# Mutating a minibinder against a PadR family transcriptional regulator

The target is a PadR family transcriptional regulator.

Target sequence: MSNLKGLPKNTLKYAAGYSPNDIRTRVVKSFLDILILIELKKQHQLSGYDITTFLNEQFGKIISPGTVYATLKSMKNNELLDGNIQDKKTVYTLSSKGQETVSIMMIDFHEQMALFSQKFLTL

Starting binder: DEEEEEEEIEEFFEAMAAILEIGMPMVRFKVEEGFKELKELYEEIDKLAAEYRKIAAGPDPTLEEVREALLKYNEKADEAFSVIFENQ

Predicted complex (target, then binder):
């Protein structure tokens, strides 16, 4: 219950702003870094367009390209990714830090999911 | 008051469905890395995640039905992540 209270309750009361995907979109946005790391581990090299396409295929068009590029910039600043220019586009690869971090972040996600669901399962 | 409580429960169901969607690529990634035993676990987890979504999005889901579906998913997901963790 308390974890859901971090989402705006008033979204449904906002007459012009009703969005049936608002909660799902917020959840997916919260885990974009993990999702991008995993896909880069699989594919080795992806452009921002490739990453946006992957997310659209996986979840539908709920994450704007601007959000994807902001996430990539943040991940690069945190040294999880390397960026190189190829064919007039930036392509991304996992850095050494990114390679080492993938499994740790997957375990952390599973542990946090278990904690989140535990409150619900014990109601 | 009752209407507000129902909206909070529905929001929780949606959040959990999204969380399950995020977990599936993680297990699939490890299957693709060649963990044969994870392939069967992935298929079971995928079915359990689909069952959760069907119950949560279906007509008049009860709290008990959703809890049971989530518990089944969590037990199999925990099994898969235990295998993943042991082979790090």
């Amino acid at each position: 219950m308390s974890n859901l209270k971090g989402l705006p309750k008033n979204t449904l009361k906002y007459a012009a702003g009703y969005s049936p995907n608002d909660i799902r979109t917020r959840v997916v946005k919260s885990f974009l870094d993990i999702l991008i790391l995993i896909e880069l581990k699989k594919q080795h090299q992806l452009s921002g367009y490739d990453i946006t396409t992957f997310l659209n295929e996986q979840f539908g068009k709920i994450i704007s390209p601007g959000t994807v590029y902001a996430t990539l910039k943040s991940m690069k600043n945190n040294e999880l990714l390397d960026g190189n220019i190829q064919d007039k586009k930036t392509v991304y690869t996992l850095s050494s830090k990114g390679q080492e971090t993938v499994s740790i972040m997957m375990i952390d996600f599973h542990e946090q999911m278990a904690l989140f669901s535990q409150k619900f399962l014990t109601l | 008051d009752e209407e507000e409580e129902e909206e909070e429960i529905e929001e929780f169901f949606e959040a959990m469905a999204a969380i399950l969607e995020i977990g599936m690529p993680m297990v699939r990634f490890k299957v693709e890395e060649g963990f044969k035993e994870l392939k069967e676990l992935y298929e079971e987890i995928d079915k359990l995640a689909a069952e959760y979504r069907k119950i949560a999005a279906g007509p008049d889901p009860t709290l008990e039905e959703v809890r049971e579906a989530l518990l089944k998913y969590n037990e199999k997901a925990d099994e898969a992540f235990s295998v993943i963790f042991e082979n790090q």

All structures and binding outcomes here are computed predictions, not laboratory measurements.

## Mutant 1: glutamate 11 to arginine

Binder Glu11, in helix 1, rests against target Ile23. Does arginine improve complementarity at the interface?

Result: No, predicted binding worsens greatly. The binder cannot be placed reliably, and the original contact does not explain why. The starting sequence remains the working design.

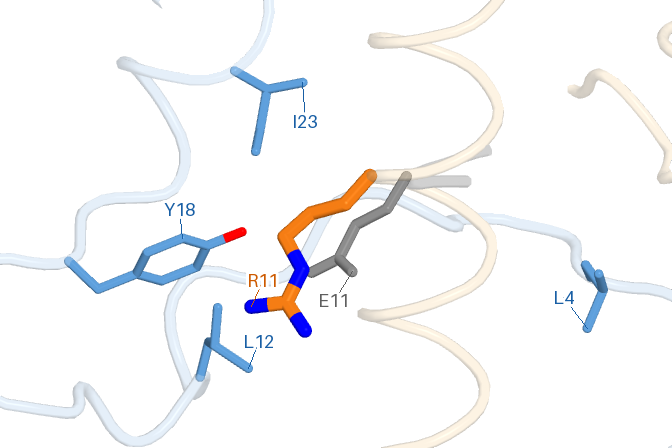
Glutamate 11 (gray) to arginine (orange), with target Leu12, Tyr18 and Ile23 (blue). In every panel, a dashed line is a polar contact in that particular model; the text follows the consensus of the predictions, so the two can differ.

## Mutant 2: isoleucine 19 to methionine

Binder Ile19, in helix 1, meets target Phe109, Met113 and Phe116. Gain, loss or no change from methionine?

Result: A predicted gain, and this becomes the working design. Methionine keeps those contacts and adds target Phe31, while binder Leu20 meets target Met113. A longer, flexible chain probably fills this hydrophobic patch better.

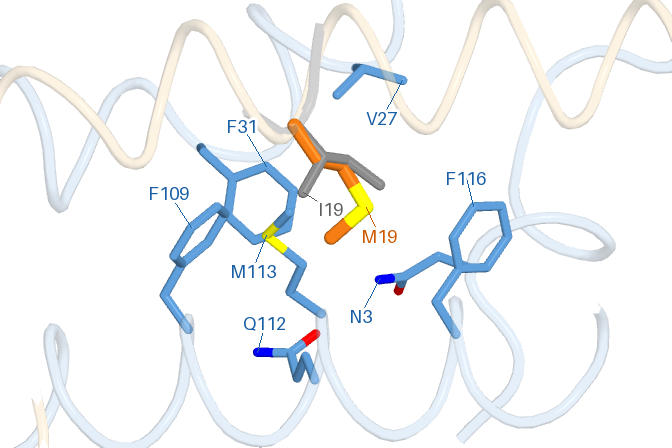
Isoleucine 19 to methionine, with target Phe31, Phe109, Met113 and Phe116.

## Mutant 3: glutamate 21 to serine

Binder Glu21, in helix 1, forms a salt bridge with target Arg24 and touches target Phe59. Does serine leave binding better or worse?

Result: Far worse, as modelled. Serine only grazes target Gln58 and Phe59, and binder Glu11 leaves target Ile23. A short, neutral chain probably cannot replace glutamate's charge and reach.

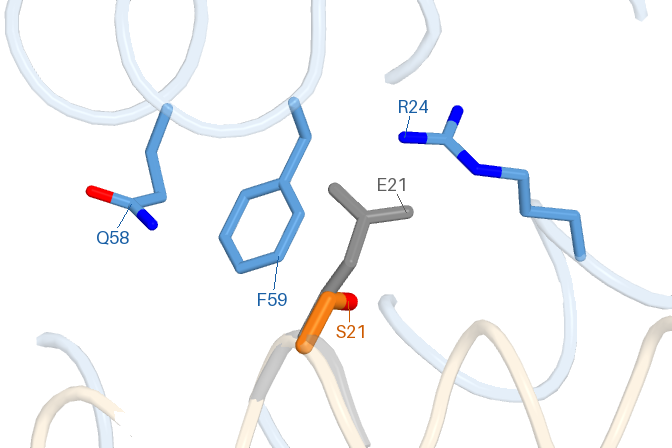
Glutamate 21 to serine, with target Arg24, Gln58 and Phe59.

## Mutant 4: glutamate 11 to glutamine

How would binding shift if binder Glu11, lying against target Ile23, became glutamine?

Result: No shift is predicted, so glutamate stays. Glutamine keeps the contact, suggesting that negative charge is dispensable here. Binder Gln88 loses its packing against target Ser103 at no evident cost.

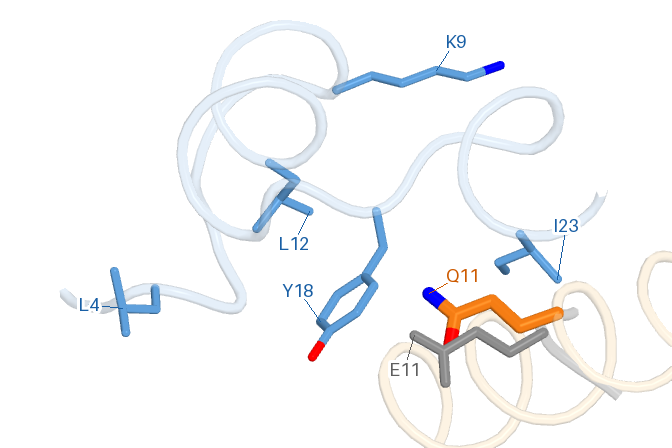
Glutamate 11 to glutamine, with target Lys9, Leu12 and Ile23.

## Mutant 5: glutamate 33 to tryptophan

Binder Glu33, in helix 1, just brushes target Lys41. If we introduce tryptophan, should we expect improvement?

Result: No, expect a steep decline. No dependable bound arrangement emerges. A bulky ring may suit the lysine's surroundings poorly, though the contacts cannot confirm this.

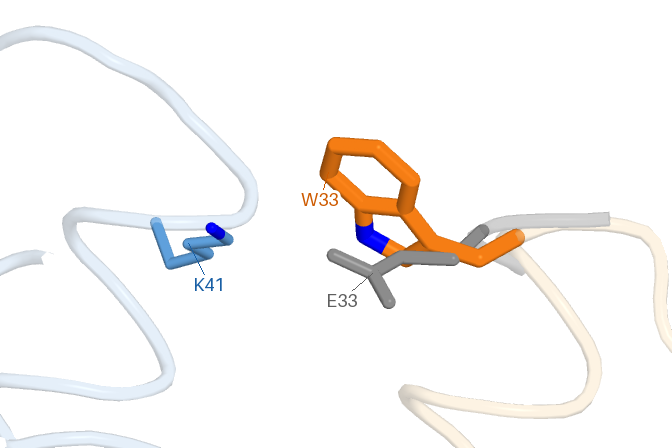
Glutamate 33 to tryptophan, with target Lys41.

## Mutant 6: alanine 18 to isoleucine

Binder Ala18, in helix 1, nestles against target Arg24 and Val27. Any binding benefit from isoleucine?

Result: None; it is a predicted liability. Isoleucine retains only target Arg24. Binder Met19 loses target Phe109, and binder Ile22 loses target Val27 and Val28, although binder Glu33 pairs with target Lys41. The extra bulk may disturb neighbouring packing.

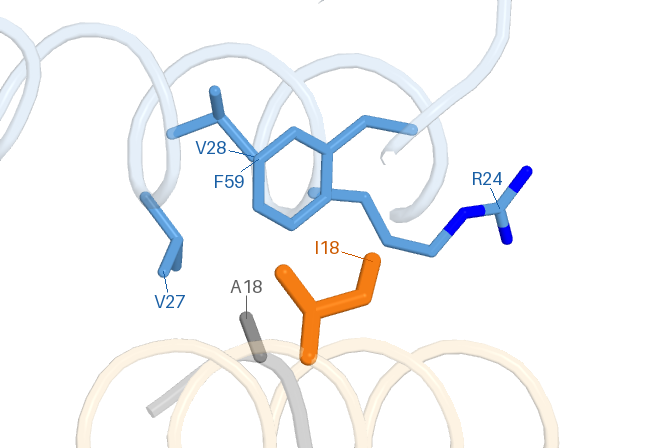
Alanine 18 to isoleucine, with target Arg24, Val27 and Val28.

## Mutant 7: glutamate 21 to threonine, leucine 71 to alanine

Binder Glu21 engages target Arg24 and Phe59; binder Leu71, in helix 3, touches target Leu121. Do these mutations improve complementarity?

Result: No, predicted binding worsens sharply, with no reliable placement. Losing the salt bridge is a plausible cause, as with serine, but neither mutation is isolated.

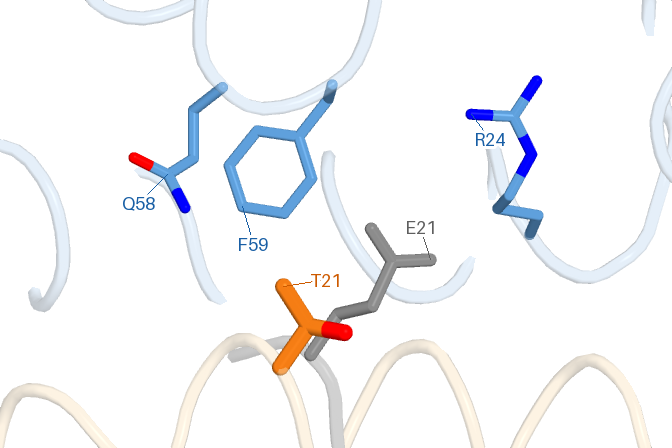
Glutamate 21 to threonine, with target Arg24, Gln58 and Phe59.

## Mutant 8: phenylalanine 29 to arginine, phenylalanine 81 to tryptophan

Binder Phe29, in helix 1, covers target Ile38, Lys41 and Lys42; binder Phe81, in helix 3, meets target His110. Gain, loss or no change?

Result: A large predicted loss, leaving the bound structure uncertain. Arginine might repel the lysines, or tryptophan might crowd the histidine.

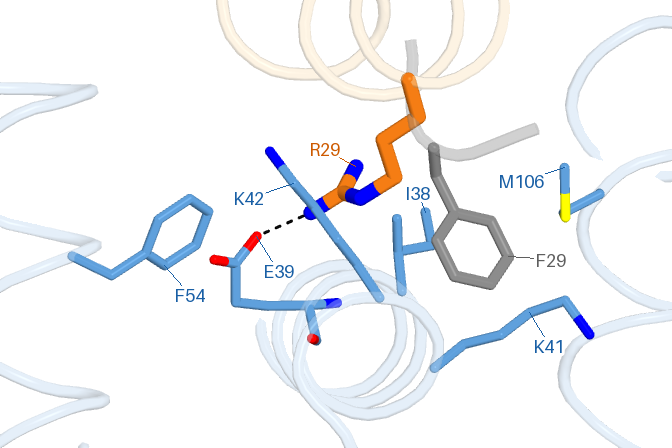
Phenylalanine 29 to arginine, with target Ile38, Lys41 and Lys42.

## Mutant 9: glycine 23 to alanine, proline 25 to isoleucine

In helix 1, binder Gly23 and Pro25 scarcely reach target Phe109 and Gln58, respectively. Do these mutations leave binding better or worse?

Result: Far better in the prediction, and both enter the working design. Alanine contacts target Phe109, and isoleucine meets target Leu35, Gln58 and Phe59. Binder Glu33 gains a salt bridge to target Lys41, while binder Ile22 loses target Val27, Val28 and Leu35. Replacing two poor helix formers probably steadies the helix while adding hydrophobic surface, but their shares are unknown.

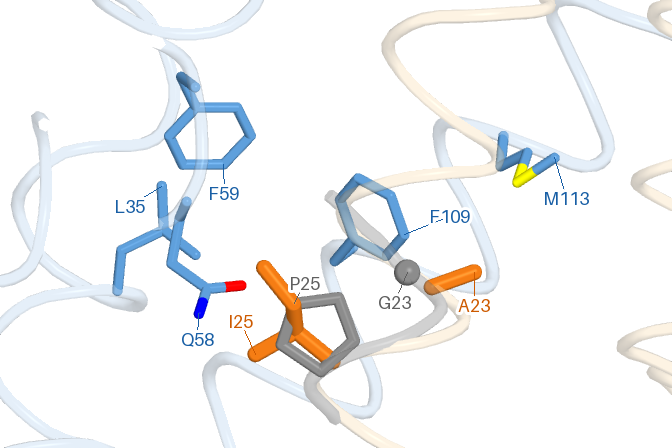
Proline 25 to isoleucine and glycine 23 to alanine, with target Leu35, Gln58, Phe59 and Phe109.

## Mutant 10: methionine 26 to isoleucine

Binder Met26, in helix 1, touches target Ile34, Met106 and Phe109. How would binding shift with isoleucine?

Result: It is not expected to shift, so methionine stays. Isoleucine trades target Ile34 for Ile38, apparently an even hydrophobic exchange.

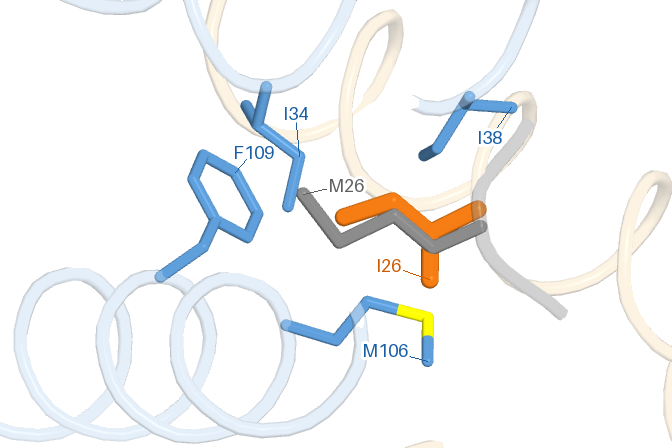
Methionine 26 to isoleucine, with target Ile34, Ile38, Met106 and Phe109.

## Mutant 11: glutamate 11 to lysine, alanine 18 to valine

Binder Glu11 contacts target Ile23, and binder Ala18 contacts target Arg24 and Val27. Should we expect improvement from this pair?

Result: No, expect no meaningful change; neither is kept. Both positions retain their partners. Valine may fit where the larger isoleucine does not, and tolerance of lysine argues against charge alone explaining mutant 1.

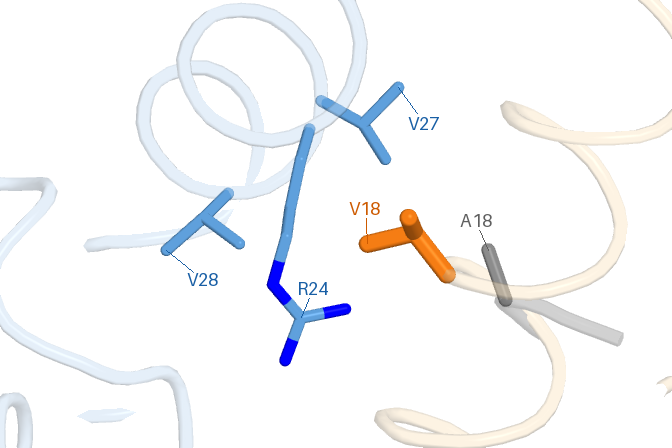
Alanine 18 to valine, with target Arg24, Val27 and Val28.

## Mutant 12: leucine 71 to lysine

Binder Leu71 leans on target Leu121. Any binding benefit from lysine?

Result: No predicted benefit or harm, so leucine stays. Lysine hardly reaches target Leu121, while binder Arg67 gains packing against target Leu123. The leucine contact seems dispensable, pointing to position 21 as the problem in mutant 7.

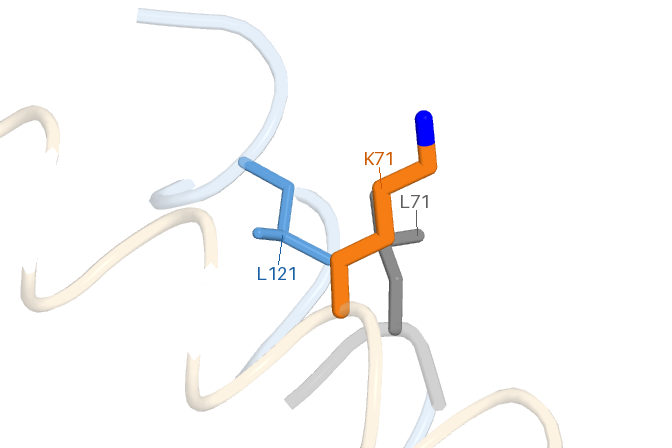
Leucine 71 to lysine, with target Leu121.

## Mutant 13: methionine 19 to isoleucine, isoleucine 25 to proline

Binder Met19 touches target Phe31, Phe109, Met113 and Phe116; binder Ile25 touches target Leu35, Gln58 and Phe59. Does reverting both improve complementarity?

Result: No, predicted binding worsens greatly. Isoleucine loses target Phe31, and proline merely skims target Gln58. Binder Ala23 apparently cannot offset the lost packing and proline's likely disruption of the helix.

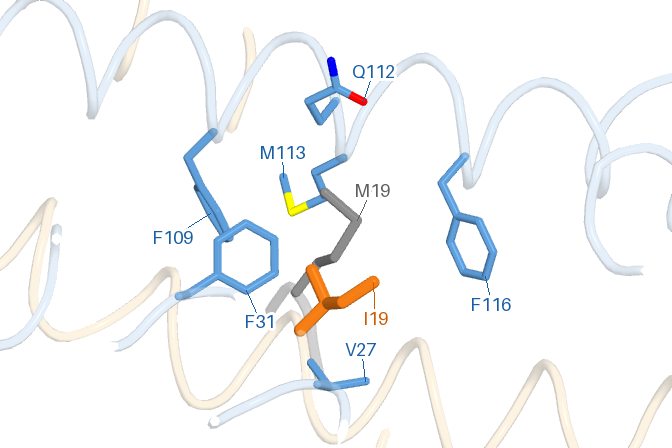
Methionine 19 to isoleucine, with target Phe31, Phe109, Met113 and Phe116.

## Mutant 14: phenylalanine 81 to glutamine

Binder Phe81 lies against target His110. Gain, loss or no change from glutamine?

Result: A large predicted loss. Glutamine still touches the histidine, but contacts rearrange, and hydrogen bonds from binder Asp78 to target His110 and binder Gln88 to target Ser103 disappear. The phenyl ring may help seat this end of helix 3.

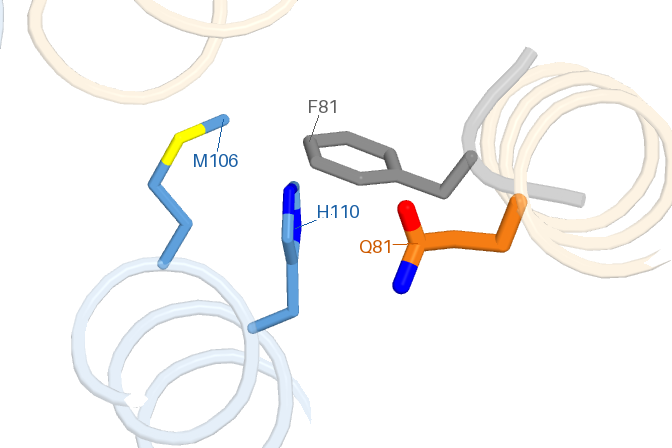
Phenylalanine 81 to glutamine, with target Met106 and His110.

## Mutant 15: leucine 20 to alanine, phenylalanine 29 to glutamine

In helix 1, binder Leu20 meets target Met113, and binder Phe29 meets target Ile38, Lys41, Lys42 and Met106. Is binding better or worse after both mutations?

Result: Neither; predicted binding is about equal, and the working design stands. Alanine nearly loses contact, while glutamine retains target Ile38 and Lys42. Helix 3 sheds some packing, but new contacts, including binder Phe12 with target Lys119 and Leu123, may compensate.

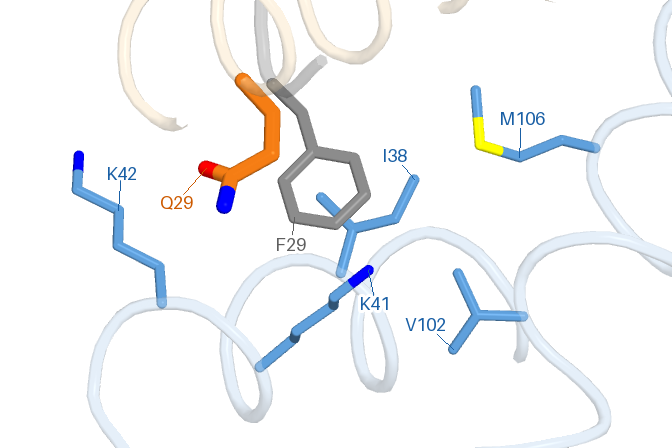
Phenylalanine 29 to glutamine, with target Ile38, Lys41, Lys42 and Met106.

## Mutant 16: alanine 18 to tyrosine, phenylalanine 29 to tyrosine

Binder Ala18 faces target Arg24 and Val27; binder Phe29 faces target Ile38, Lys41, Lys42 and Met106. How would binding shift with two tyrosines?

Result: It is predicted to weaken. Those contacts persist and binder Tyr18 adds target Ile23, so contacts alone do not explain the decline. Crowding at 18 would fit mutant 6, but either tyrosine could be responsible.

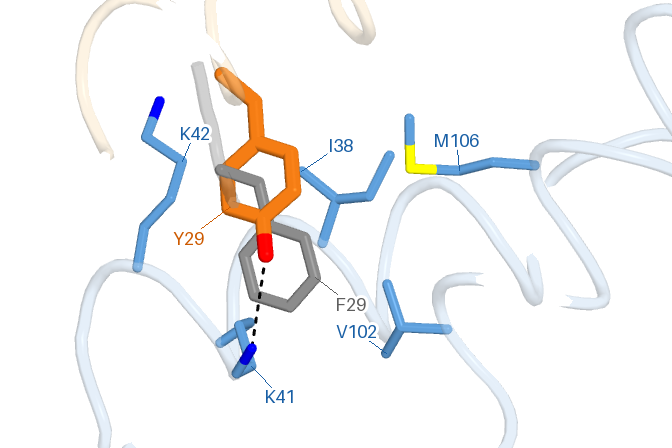
Phenylalanine 29 to tyrosine, with target Ile38, Lys41, Lys42 and Met106.

## Mutant 17: glutamate 10 to leucine

Binder Glu10, in helix 1, has no consistent target partner. If we introduce leucine, should we expect improvement?

Result: Yes, improvement is expected, and leucine joins the working design. It also lacks a consistent partner, so the effect may be indirect, perhaps through less repulsion within this acidic stretch. Binder Phe12 gains target Lys119 and Leu123, and binder Met19 gains target Gln112, while binder Met16, Leu20 and Leu63 lose some packing.

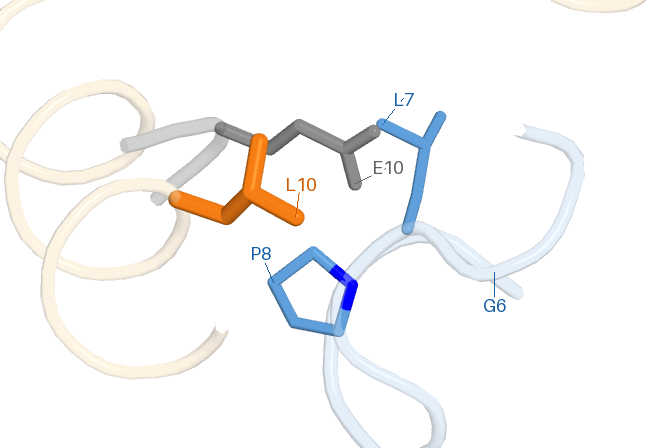
Glutamate 10 to leucine, with target Gly6, Leu7 and Pro8.

## Mutant 18: methionine 26 to isoleucine

Binder Met26 now touches target Ile34, Ile38, Met106 and Phe109. Any binding benefit from isoleucine in this setting?

Result: No predicted benefit or harm, and methionine stays. Isoleucine retains only target Ile38 and Phe109, again suggesting that either hydrophobic shape serves.

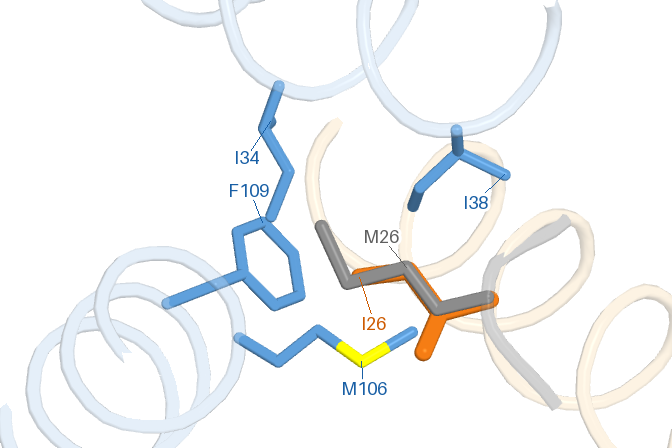
Methionine 26 to isoleucine, with target Ile34, Ile38, Met106 and Phe109.

## What the target wants from a binder

The best design is mutant 17, predicted to bind far better than the start. It carries glutamate 10 to leucine, isoleucine 19 to methionine, glycine 23 to alanine and proline 25 to isoleucine.

Final binder: DEEEEEEEILEFFEAMAAMLEIAMIMVRFKVEEGFKELKELYEEIDKLAAEYRKIAAGPDPTLEEVREALLKYNEKADEAFSVIFENQ

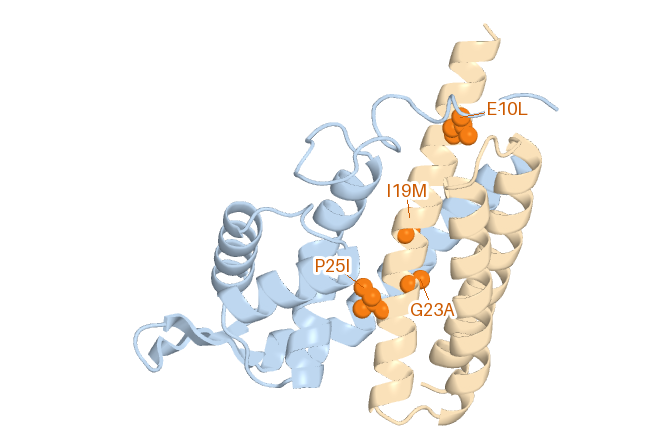
The final complex, with the target pale blue, the binder pale orange and mutated side chains as orange spheres.

The predictions favor a hydrophobic face on binder helix 1: flexible methionine at 19 reaching target Phe31, alanine at 23 together with isoleucine at 25, and methionine or isoleucine at 26. They also favor glutamate at 21 opposite target Arg24, phenylalanine at 81 against target His110 and, for less clear reasons, leucine at 10.

Binder positions 11, 20, 29 and 71 tolerate some substitutions. The predictions argue against arginine at 11, anything larger than valine at 18, short neutral residues at 21, tryptophan at 33, glutamine at 81 and, probably, proline at 25.